The target is the bacterial large ribosomal subunit protein bL21.

Target sequence: MYAVVVTGGKQYKVTEGDVLFVEKLDAEVDAAIELDNVLAISKDNGEFVVGKPVVEGAKVTAKVLKQGKAKKVVVFKYKPKKHYRKKQGHRQPYTKIQIEKINA

Starting nanobody, numbered sequentially along the chain: EVQLLESGGGLVQPGGSLRLSCAASGRSISVASLAWFRQAPGKERELVSEIIHNDKTKYADSVKGRFTISRDNSKNTLYLQMNSLKPEDTAVYYCNARYIRLSGTDDYWGQGTLVTVSS

The predicted pose of the binder on its target:
Amino acid sequence: MYAVVVTGGKQYKVTEGDVLFVEKLDAEVDAAIELDNVLAISKDNGEFVVGKPVVEGAKVTAKVLKQGKAKKVVVFKYKPKKHYRKKQGHRQPYTKIQIEKINA
Amino acid sequence: EVQLLESGGGLVQPGGSLRLSCAASGRSISVASLAWFRQAPGKERELVSEIIHNDKTKYADSVKGRFTISRDNSKNTLYLQMNSLKPEDTAVYYCNARYIRLSGTDDYWGQGTLVTVSS
């Protein structure tokens, strides 16, 4: 069984146990997270449920495994009318989640 | 939508016990992060206890060992058992339910129930 979900403008095929790295959520480790844009569900019996645009009543639940930050990124910016150089270290916050349950 | 209804508050003597209940309707609490907050007169609202979907709990230091948070998903109800009550526990107690989605958080509050601990 898998679900197709949208987050951050991208589609993901997820199954129970899959690990995803998403934009930082304000949640404690072990808190439940709902994936709210379920576009389709493929069941083990071969049935394929497609949303209009989302599958209503579908629930994909995950739990928070970790709150973290990505590795440091160095960024240069240049402005045409004004010489502007900016070098900065920048770590993107993320939340590591694991898919617990897919309900259709 | 989700509605939360607290009950069980009242007047109690120091050293006494009360059990607060928070009945939820409109949505299952099974995946929610649930909490009790309290606000004493002239003070800021503070977290008392929290329980998440896997029953992991957290307590404010001032209530550890005296208060126990629990829930019954089949009754869609959150509880707070308060033992060895002290005058400083006097406050309005609020039930809170948070539903965390990738697109945002739905945060619901009850109206509160008054607990007065006094001789």

Every structure and every effect on binding described here is predicted by computation, not measured.

We begin in the nanobody's CDR1, mutating Ser33 to Tyr. The serine only grazes the target's Ala31. This variant ranks worse, and it yields no reliable model of the complex. A large ring may not fit where the serine sits, but we have no contacts to check that against. The starting design remains our parent sequence, the one on which each mutation is made and against which it is judged.

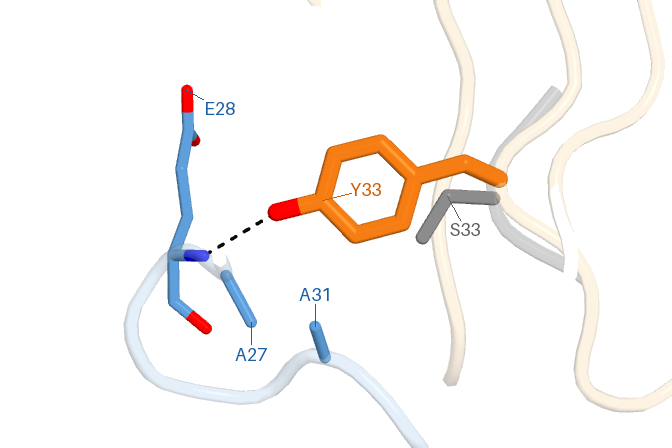
Ser33 to Tyr near the target's Ala27, Glu28 and Ala31, with the old side chain in gray, the new one in orange and target residues in blue. Each close-up shows one of several predicted models, with close polar atoms joined by dashes; a bond that most other predictions lack is treated as absent in the text.

Now to CDR3, and Ile100 to Met. The isoleucine rests against the target's Ala27 and Ile33, and its backbone hydrogen-bonds to the backbone of the target's Glu34. Predicted binding is much weaker, with no dependable placement of the nanobody. Both residues are hydrophobic, so perhaps shape matters, and a flexible, unbranched chain holds this spot less well.

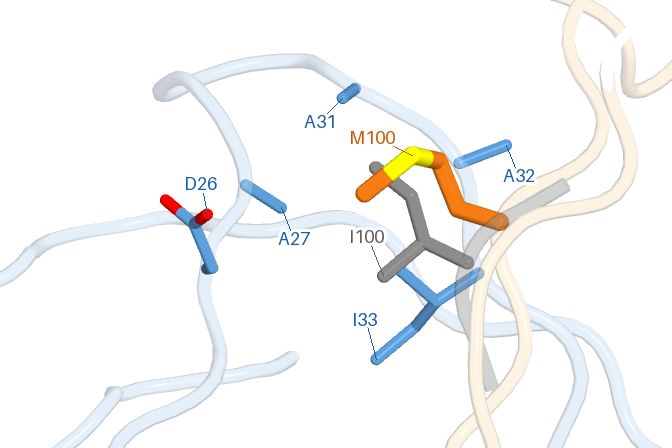
Ile100 to Met, with the target's Asp26, Ala27 and Ile33.

Along the same loop, we take Leu102 to Met. The leucine lies against the target's Thr7, Ile33 and Leu35, and it too pairs its backbone with Glu34. Predicted binding is essentially unchanged. Methionine keeps these contacts and also reaches the target's Val22 and Leu25. This largely hydrophobic patch seems to accept either side chain, and touching more of it brings no evident gain. We keep leucine.

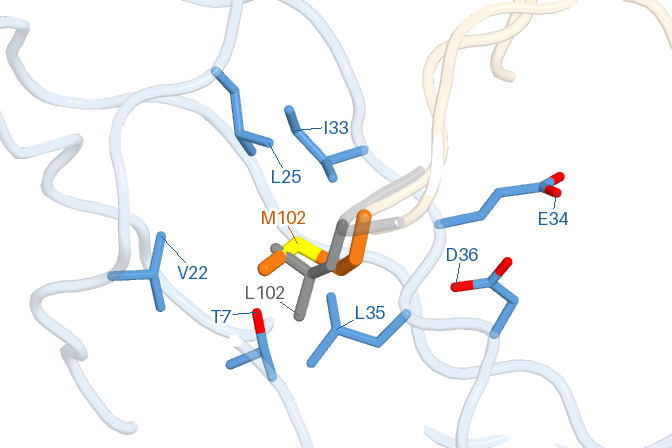
Leu102 to Met among the target's Thr7, Val22, Leu25, Ile33 and Leu35.

In CDR2, we mutate Asn54 to Ser. The asparagine makes only marginal contact with the target's Asp30. The variant is predicted to bind more tightly, and it becomes the parent sequence. Serine settles against Asp30, and the nanobody's Val31 now meets the target's Ala32. Meanwhile, the nanobody's His53 loses its hydrogen bond to the Asp30 backbone, and its Lys56 loses a salt bridge to that aspartate. Serine may let the loop sit more comfortably, enough to outweigh those losses.

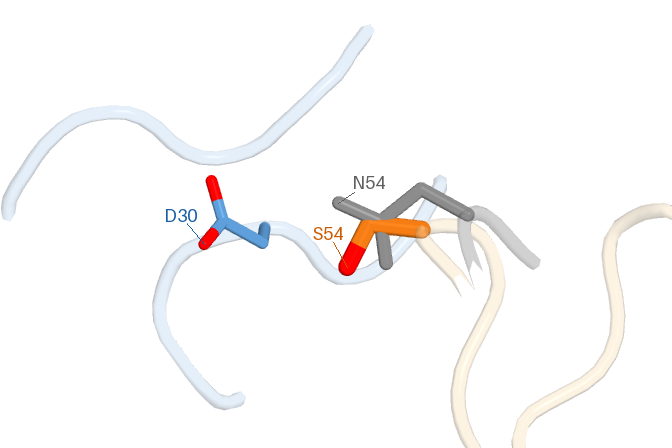
Asn54 to Ser beside the target's Asp30.

Next comes Ile52 to Lys, also in CDR2, where the isoleucine leans on the target's Asp30. The mutation is predicted to impair binding severely, and no convincing complex emerges. A positive charge beside an aspartate sounds attractive, but the isoleucine may supply a close nonpolar fit that lysine cannot reproduce.

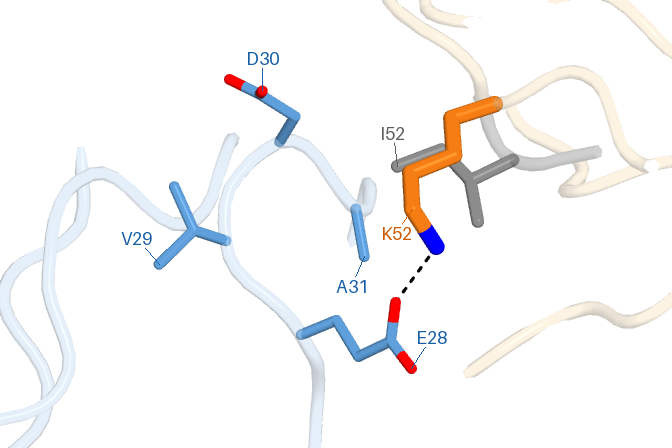
Ile52 to Lys, with the target's Glu28, Val29, Asp30 and Ala31.

Its neighbor gives us His53 to Tyr. The histidine covers Ala31 and Ala32 on a target strand and hydrogen-bonds to the target's Glu100. This variant ranks better, so we carry Tyr53 forward alongside Ser54. Tyrosine preserves those interactions and adds packing against the target's Lys63 and Glu100, although the nanobody's Val31 slips off Ala32. The likely advantage is a larger ring that lies over the small alanines while its polar tip still reaches the glutamate.

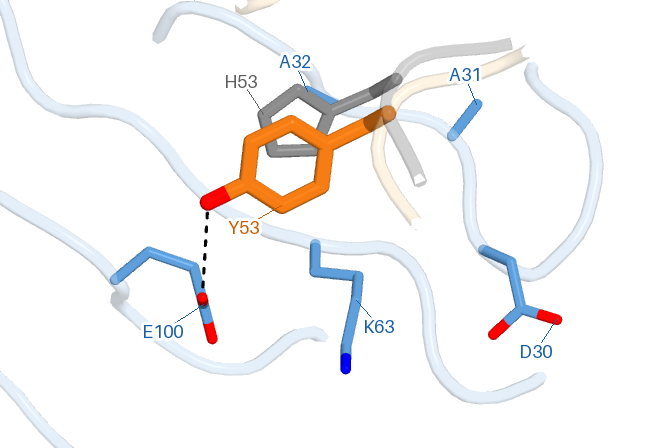
His53 to Tyr, with the target's Ala31, Ala32, Lys63 and Glu100.

On this parent sequence we try Ser54 to Lys, replacing the serine that sits against the target's Asp30. Predicted binding is weaker. The lysine forms a salt bridge with the target's Glu100 but leaves Asp30, which the nanobody's Lys56 now touches. An exposed salt bridge often earns little, because both charges are already well solvated, and here it apparently fails to pay for the change.

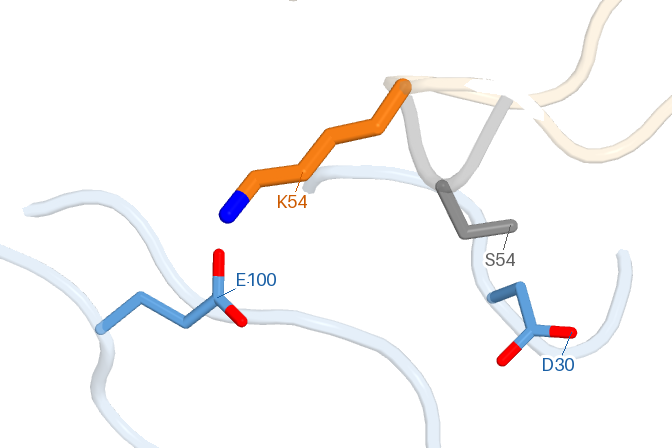
Ser54 to Lys, with the target's Asp30 and Glu100.

Back in CDR1, the mutation is Val31 to Leu. The valine brushes the target's Ala32, Glu34 and Thr61. The variant ranks about level with the parent sequence. Leucine makes firmer contact with Ala32 and Thr61. Elsewhere, the nanobody's Arg98 gains a salt bridge to the target's Asp26, its Leu102 gains a backbone hydrogen bond to Asp36, and its Arg27 moves away from the like charge of the target's Lys59. These look favorable, yet bring no net benefit, and the contacts do not tell us why. Valine stays.

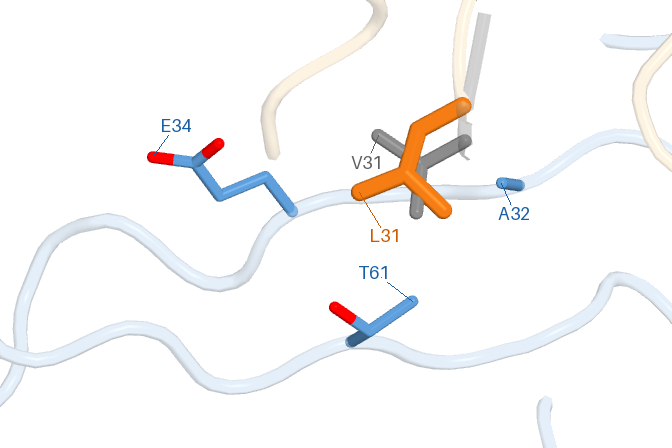
Val31 to Leu near the target's Ala32, Glu34 and Thr61.

We return to Ile52 to Lys, now with Tyr53 in place. In this parent sequence the isoleucine fits against the target's Glu28, Asp30 and Ala31. The variant is predicted to bind far more weakly. This time we have a structure to inspect: lysine makes a salt bridge to Glu28, hydrogen-bonds to the target's Val29 backbone and still touches Asp30, while the nanobody's Val31 meets Thr61. But the packing on Glu28 and Ala31 is gone. Losing that fit, and drawing a charge partly out of water, probably costs more than the polar contacts return.

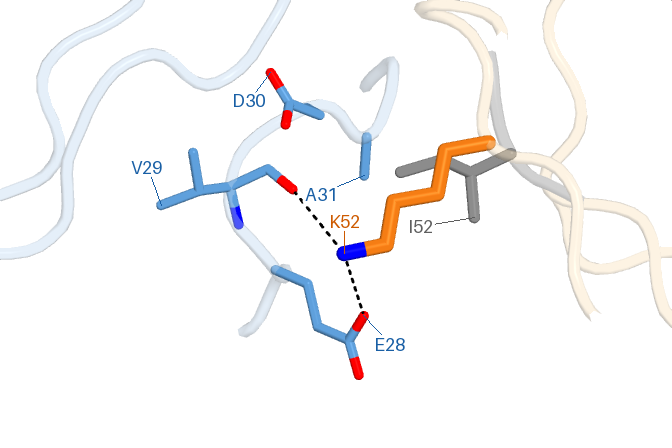
Ile52 to Lys in the Tyr53 background, with the target's Glu28, Val29, Asp30 and Ala31.

Now consider Val31 to Lys, at the CDR1 position that lightly touches the target's Ala32, Glu34 and Thr61. This mutation is predicted to impair binding. Lysine lies against Thr61 and hydrogen-bonds to it, and the nanobody's Arg27 again parts from the target's Lys59. The new charge finds no salt bridge, however. Since leucine is tolerated, the charge is a likelier problem than the added size.

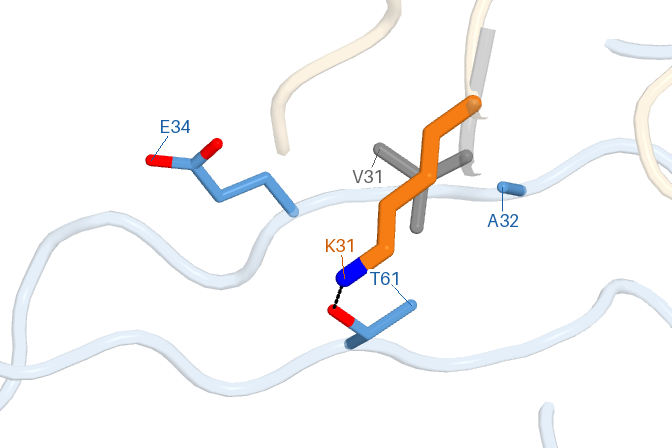
Val31 to Lys, with the target's Ala32, Glu34 and Thr61.

In CDR2 we take Ser54 to Glu, again replacing the side chain that rests on the target's Asp30. The variant ranks far worse. Glutamate finds no lasting partner on the target, and the nanobody's Tyr53 loses its packing against Glu100. As side effects, the nanobody's Lys56 meets Asp30 and its Arg27 leaves Lys59. Repulsion is a plausible explanation, since we have put a negative charge near the target's Asp30 and Glu100.

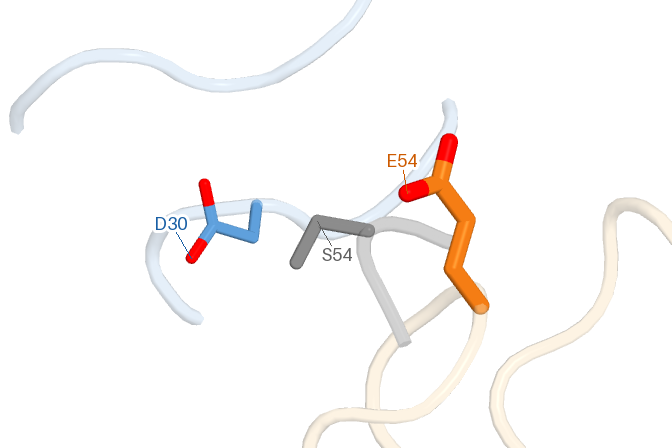
Ser54 to Glu beside the target's Asp30.

With Val31 to Gly, we remove the CDR1 side chain that skims the target's Ala32, Glu34 and Thr61. Predicted binding is much weaker, and the modelled complex is too uncertain to read. Even light contacts may matter, or glycine may make the loop too flexible. Taken with leucine and lysine, this suggests that the position needs some nonpolar bulk.

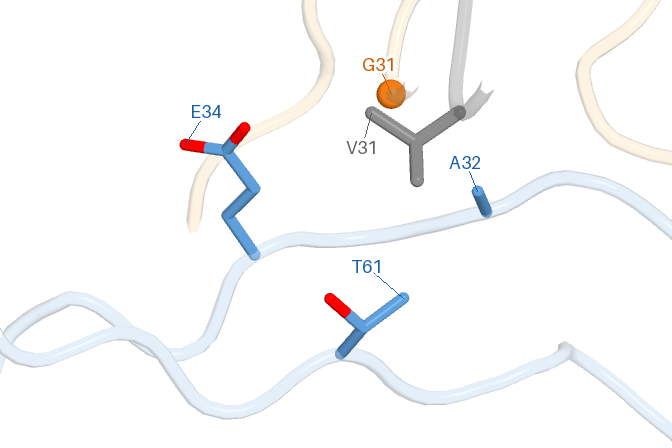
Val31 to Gly, with the target's Ala32, Glu34 and Thr61.

Over in CDR3, we mutate Ser103 to Thr. The serine hydrogen-bonds to Asp36, in a target loop. The ranking hardly moves. Threonine keeps the bond and adds packing on Asp36, while the nanobody's Leu102 loses touch with Thr7 and its Arg27 draws away from Lys59. The shared hydroxyl is probably what counts, and we stay with serine.

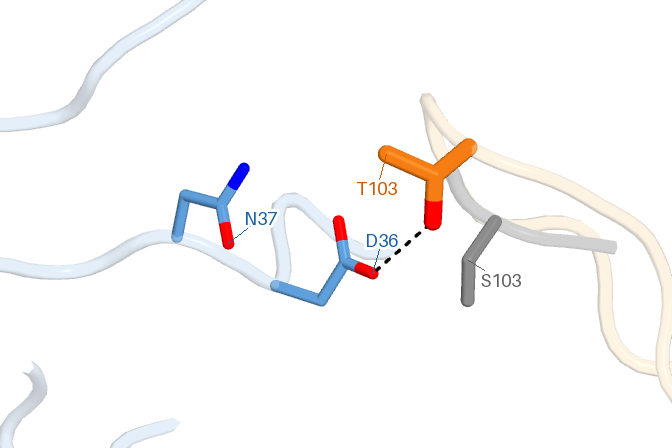
Ser103 to Thr, with the target's Asp36 and Asn37.

Our next variant is Ile52 to His, at the CDR2 position nestled against the target's Glu28, Asp30 and Ala31. It is predicted to bind much more weakly, and no trustworthy binding arrangement is found. A polar ring thus fares as poorly as lysine. Both results fit the idea that this spot needs isoleucine's compact, nonpolar shape, despite the acidic residues around it.

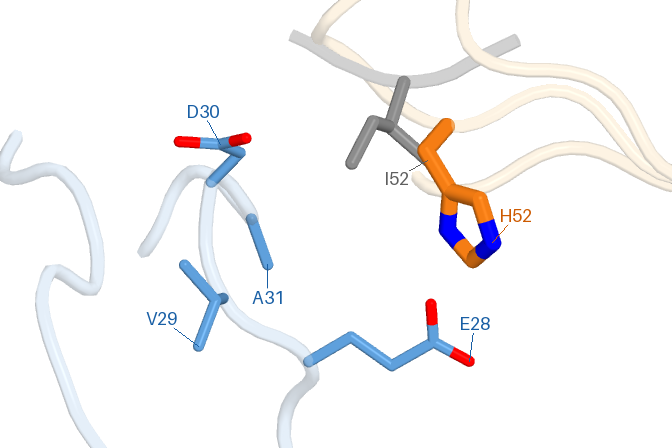
Ile52 to His, with the target's Glu28, Asp30 and Ala31.

We also try Ser54 to His, exchanging the serine on the target's Asp30 for a ring. Predicted binding stays about the same. Histidine hydrogen-bonds to the target's Glu100, and the nanobody's Lys56 takes up contact with Asp30. Farther off, its Arg98 gains a salt bridge and a hydrogen bond with Asp26, and its Arg27 leaves Lys59. So position 54 can hold a larger residue, and charge may be what sets lysine and glutamate apart, although that would not explain why serine beats asparagine. Serine remains.

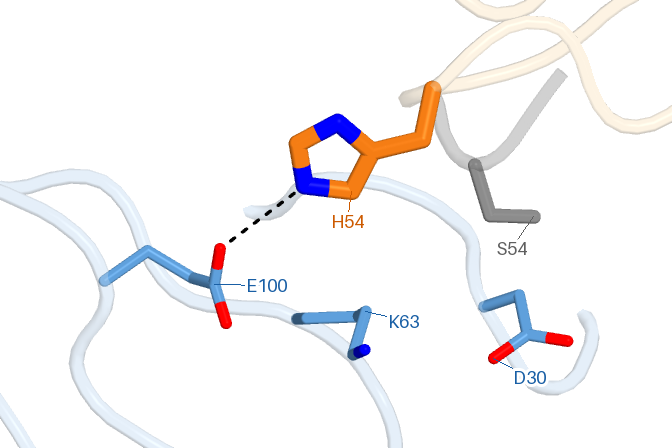
Ser54 to His, with the target's Asp30, Lys63 and Glu100.

In CDR3 we now make Ile100 to Leu. The isoleucine contacts the target's Ala27 and Ile33 and pairs its backbone with Glu34. There is no appreciable change in predicted binding. Leucine reproduces all of these interactions, which suggests that another branched hydrophobic residue serves where flexible methionine, in the starting design, does not. The parent sequence keeps its isoleucine.

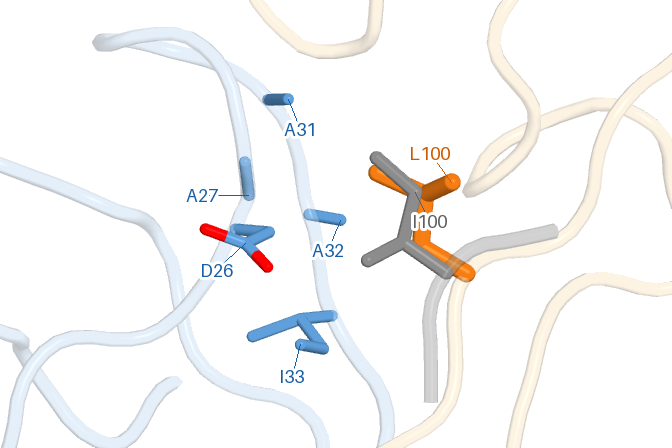
Ile100 to Leu, with the target's Asp26, Ala27 and Ile33.

Then we have Tyr53 to Val in CDR2. The tyrosine spans the target's Ala31, Ala32, Lys63 and Glu100, hydrogen-bonding to that glutamate. This variant ranks far below the parent sequence and gives no credible model of the complex. Valine is presumably too short to cover the same surface, and it lacks the polar group that both histidine and tyrosine offer to Glu100.

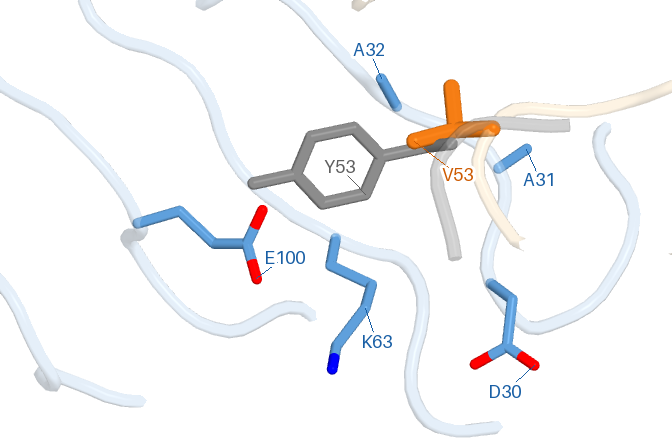
Tyr53 to Val, with the target's Ala31, Ala32, Lys63 and Glu100.

Consider Ile100 to Tyr, at the CDR3 residue that lies on the target's Ala27 and Ile33 and bonds to the Glu34 backbone. The mutation is predicted to improve binding, and we adopt it into the parent sequence. Tyrosine retains those contacts, extends onto the target's Asp26 and hydrogen-bonds to its backbone. The rigid ring probably supplies the defined hydrophobic shape that methionine lacks, while its hydroxyl offers a bond that isoleucine and leucine cannot.

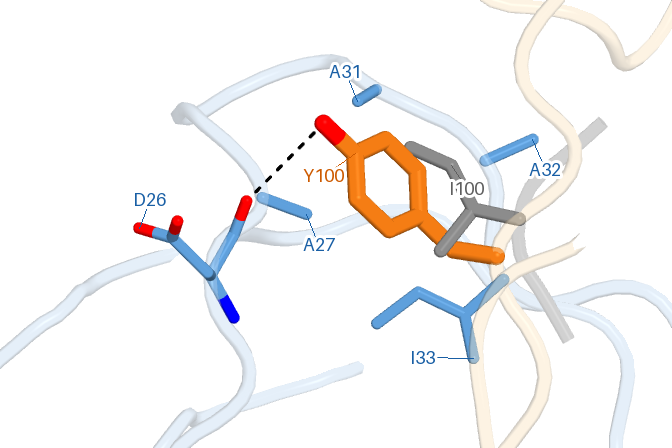
Ile100 to Tyr, with the target's Asp26, Ala27 and Ile33.

At the base of CDR2, we mutate Glu50 to Trp. The glutamate sits close to a like charge, the target's Glu28. The variant ranks much the same as the parent sequence. Tryptophan removes the repulsion and lies against Glu28, and the nanobody's Val31 meets Ala32. However, the nanobody's Ile52 loses its packing on Glu28, and its Lys58 loses a salt bridge to the same residue. Gains and losses seem to cancel, so we keep glutamate.

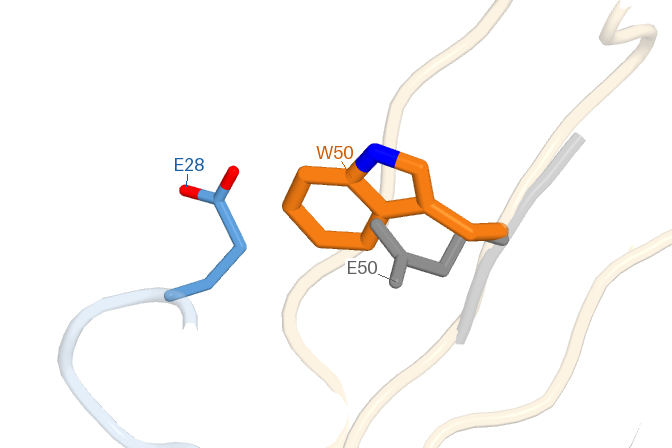
Glu50 to Trp beside the target's Glu28.

The best design overall therefore carries Asn54 to Ser, His53 to Tyr and Ile100 to Tyr. It ranks far better than the starting nanobody, and its interface is predicted with moderate confidence.

Final sequence: EVQLLESGGGLVQPGGSLRLSCAASGRSISVASLAWFRQAPGKERELVSEIIYSDKTKYADSVKGRFTISRDNSKNTLYLQMNSLKPEDTAVYYCNARYYRLSGTDDYWGQGTLVTVSS

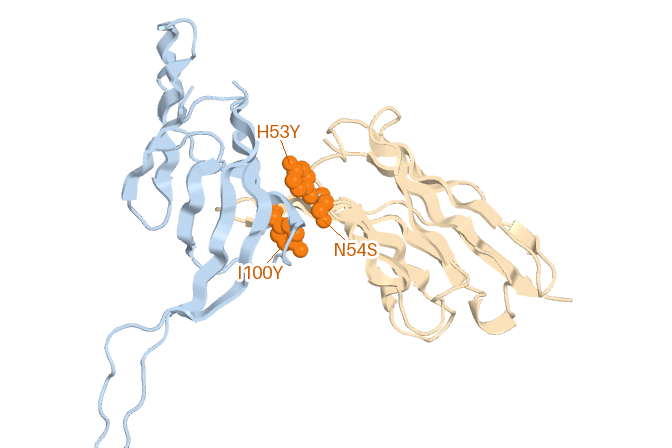
The whole final complex, with the target in pale blue, the nanobody in pale orange and the side chains that differ from the start as orange spheres.

So what does this target want from a binder? The predictions favor gripping its stretch from Asp26 to Asp36 with both CDR2 and CDR3. In CDR3, the backbones of positions 100 and 102 pair with the target's Glu34. Position 100 does best with tyrosine, which covers Ala27 and Ile33 and bonds to the Asp26 backbone. Position 102 takes leucine or methionine against the hydrophobic patch around Val22 and Leu35, and position 103 offers a small hydroxyl side chain to Asp36.

In CDR2, the predictions favor isoleucine at 52 against the target's Glu28, Asp30 and Ala31, and tyrosine at 53 across Ala31 and Ala32 toward Lys63 and Glu100. Position 54 suits serine, which in the final model also pairs its backbone with Asp30, though histidine is tolerated. In CDR1, position 31 wants valine or leucine. The nanobody's Arg27, Lys58 and Arg101 form salt bridges to Glu34, Glu28 and Asp36, respectively, but none is mutated here, so their value is untested.

The predictions argue against tyrosine at the nanobody's position 33, methionine at 100, histidine at 52, valine at 53, glycine at 31 and glutamate at 54. And although this face of the target is acidic, adding lysine at 31, 52 or 54 is predicted to weaken binding, even when a salt bridge forms. What they favor is a close fit, with uncharged side chains that both pack against the target and hydrogen-bond to it.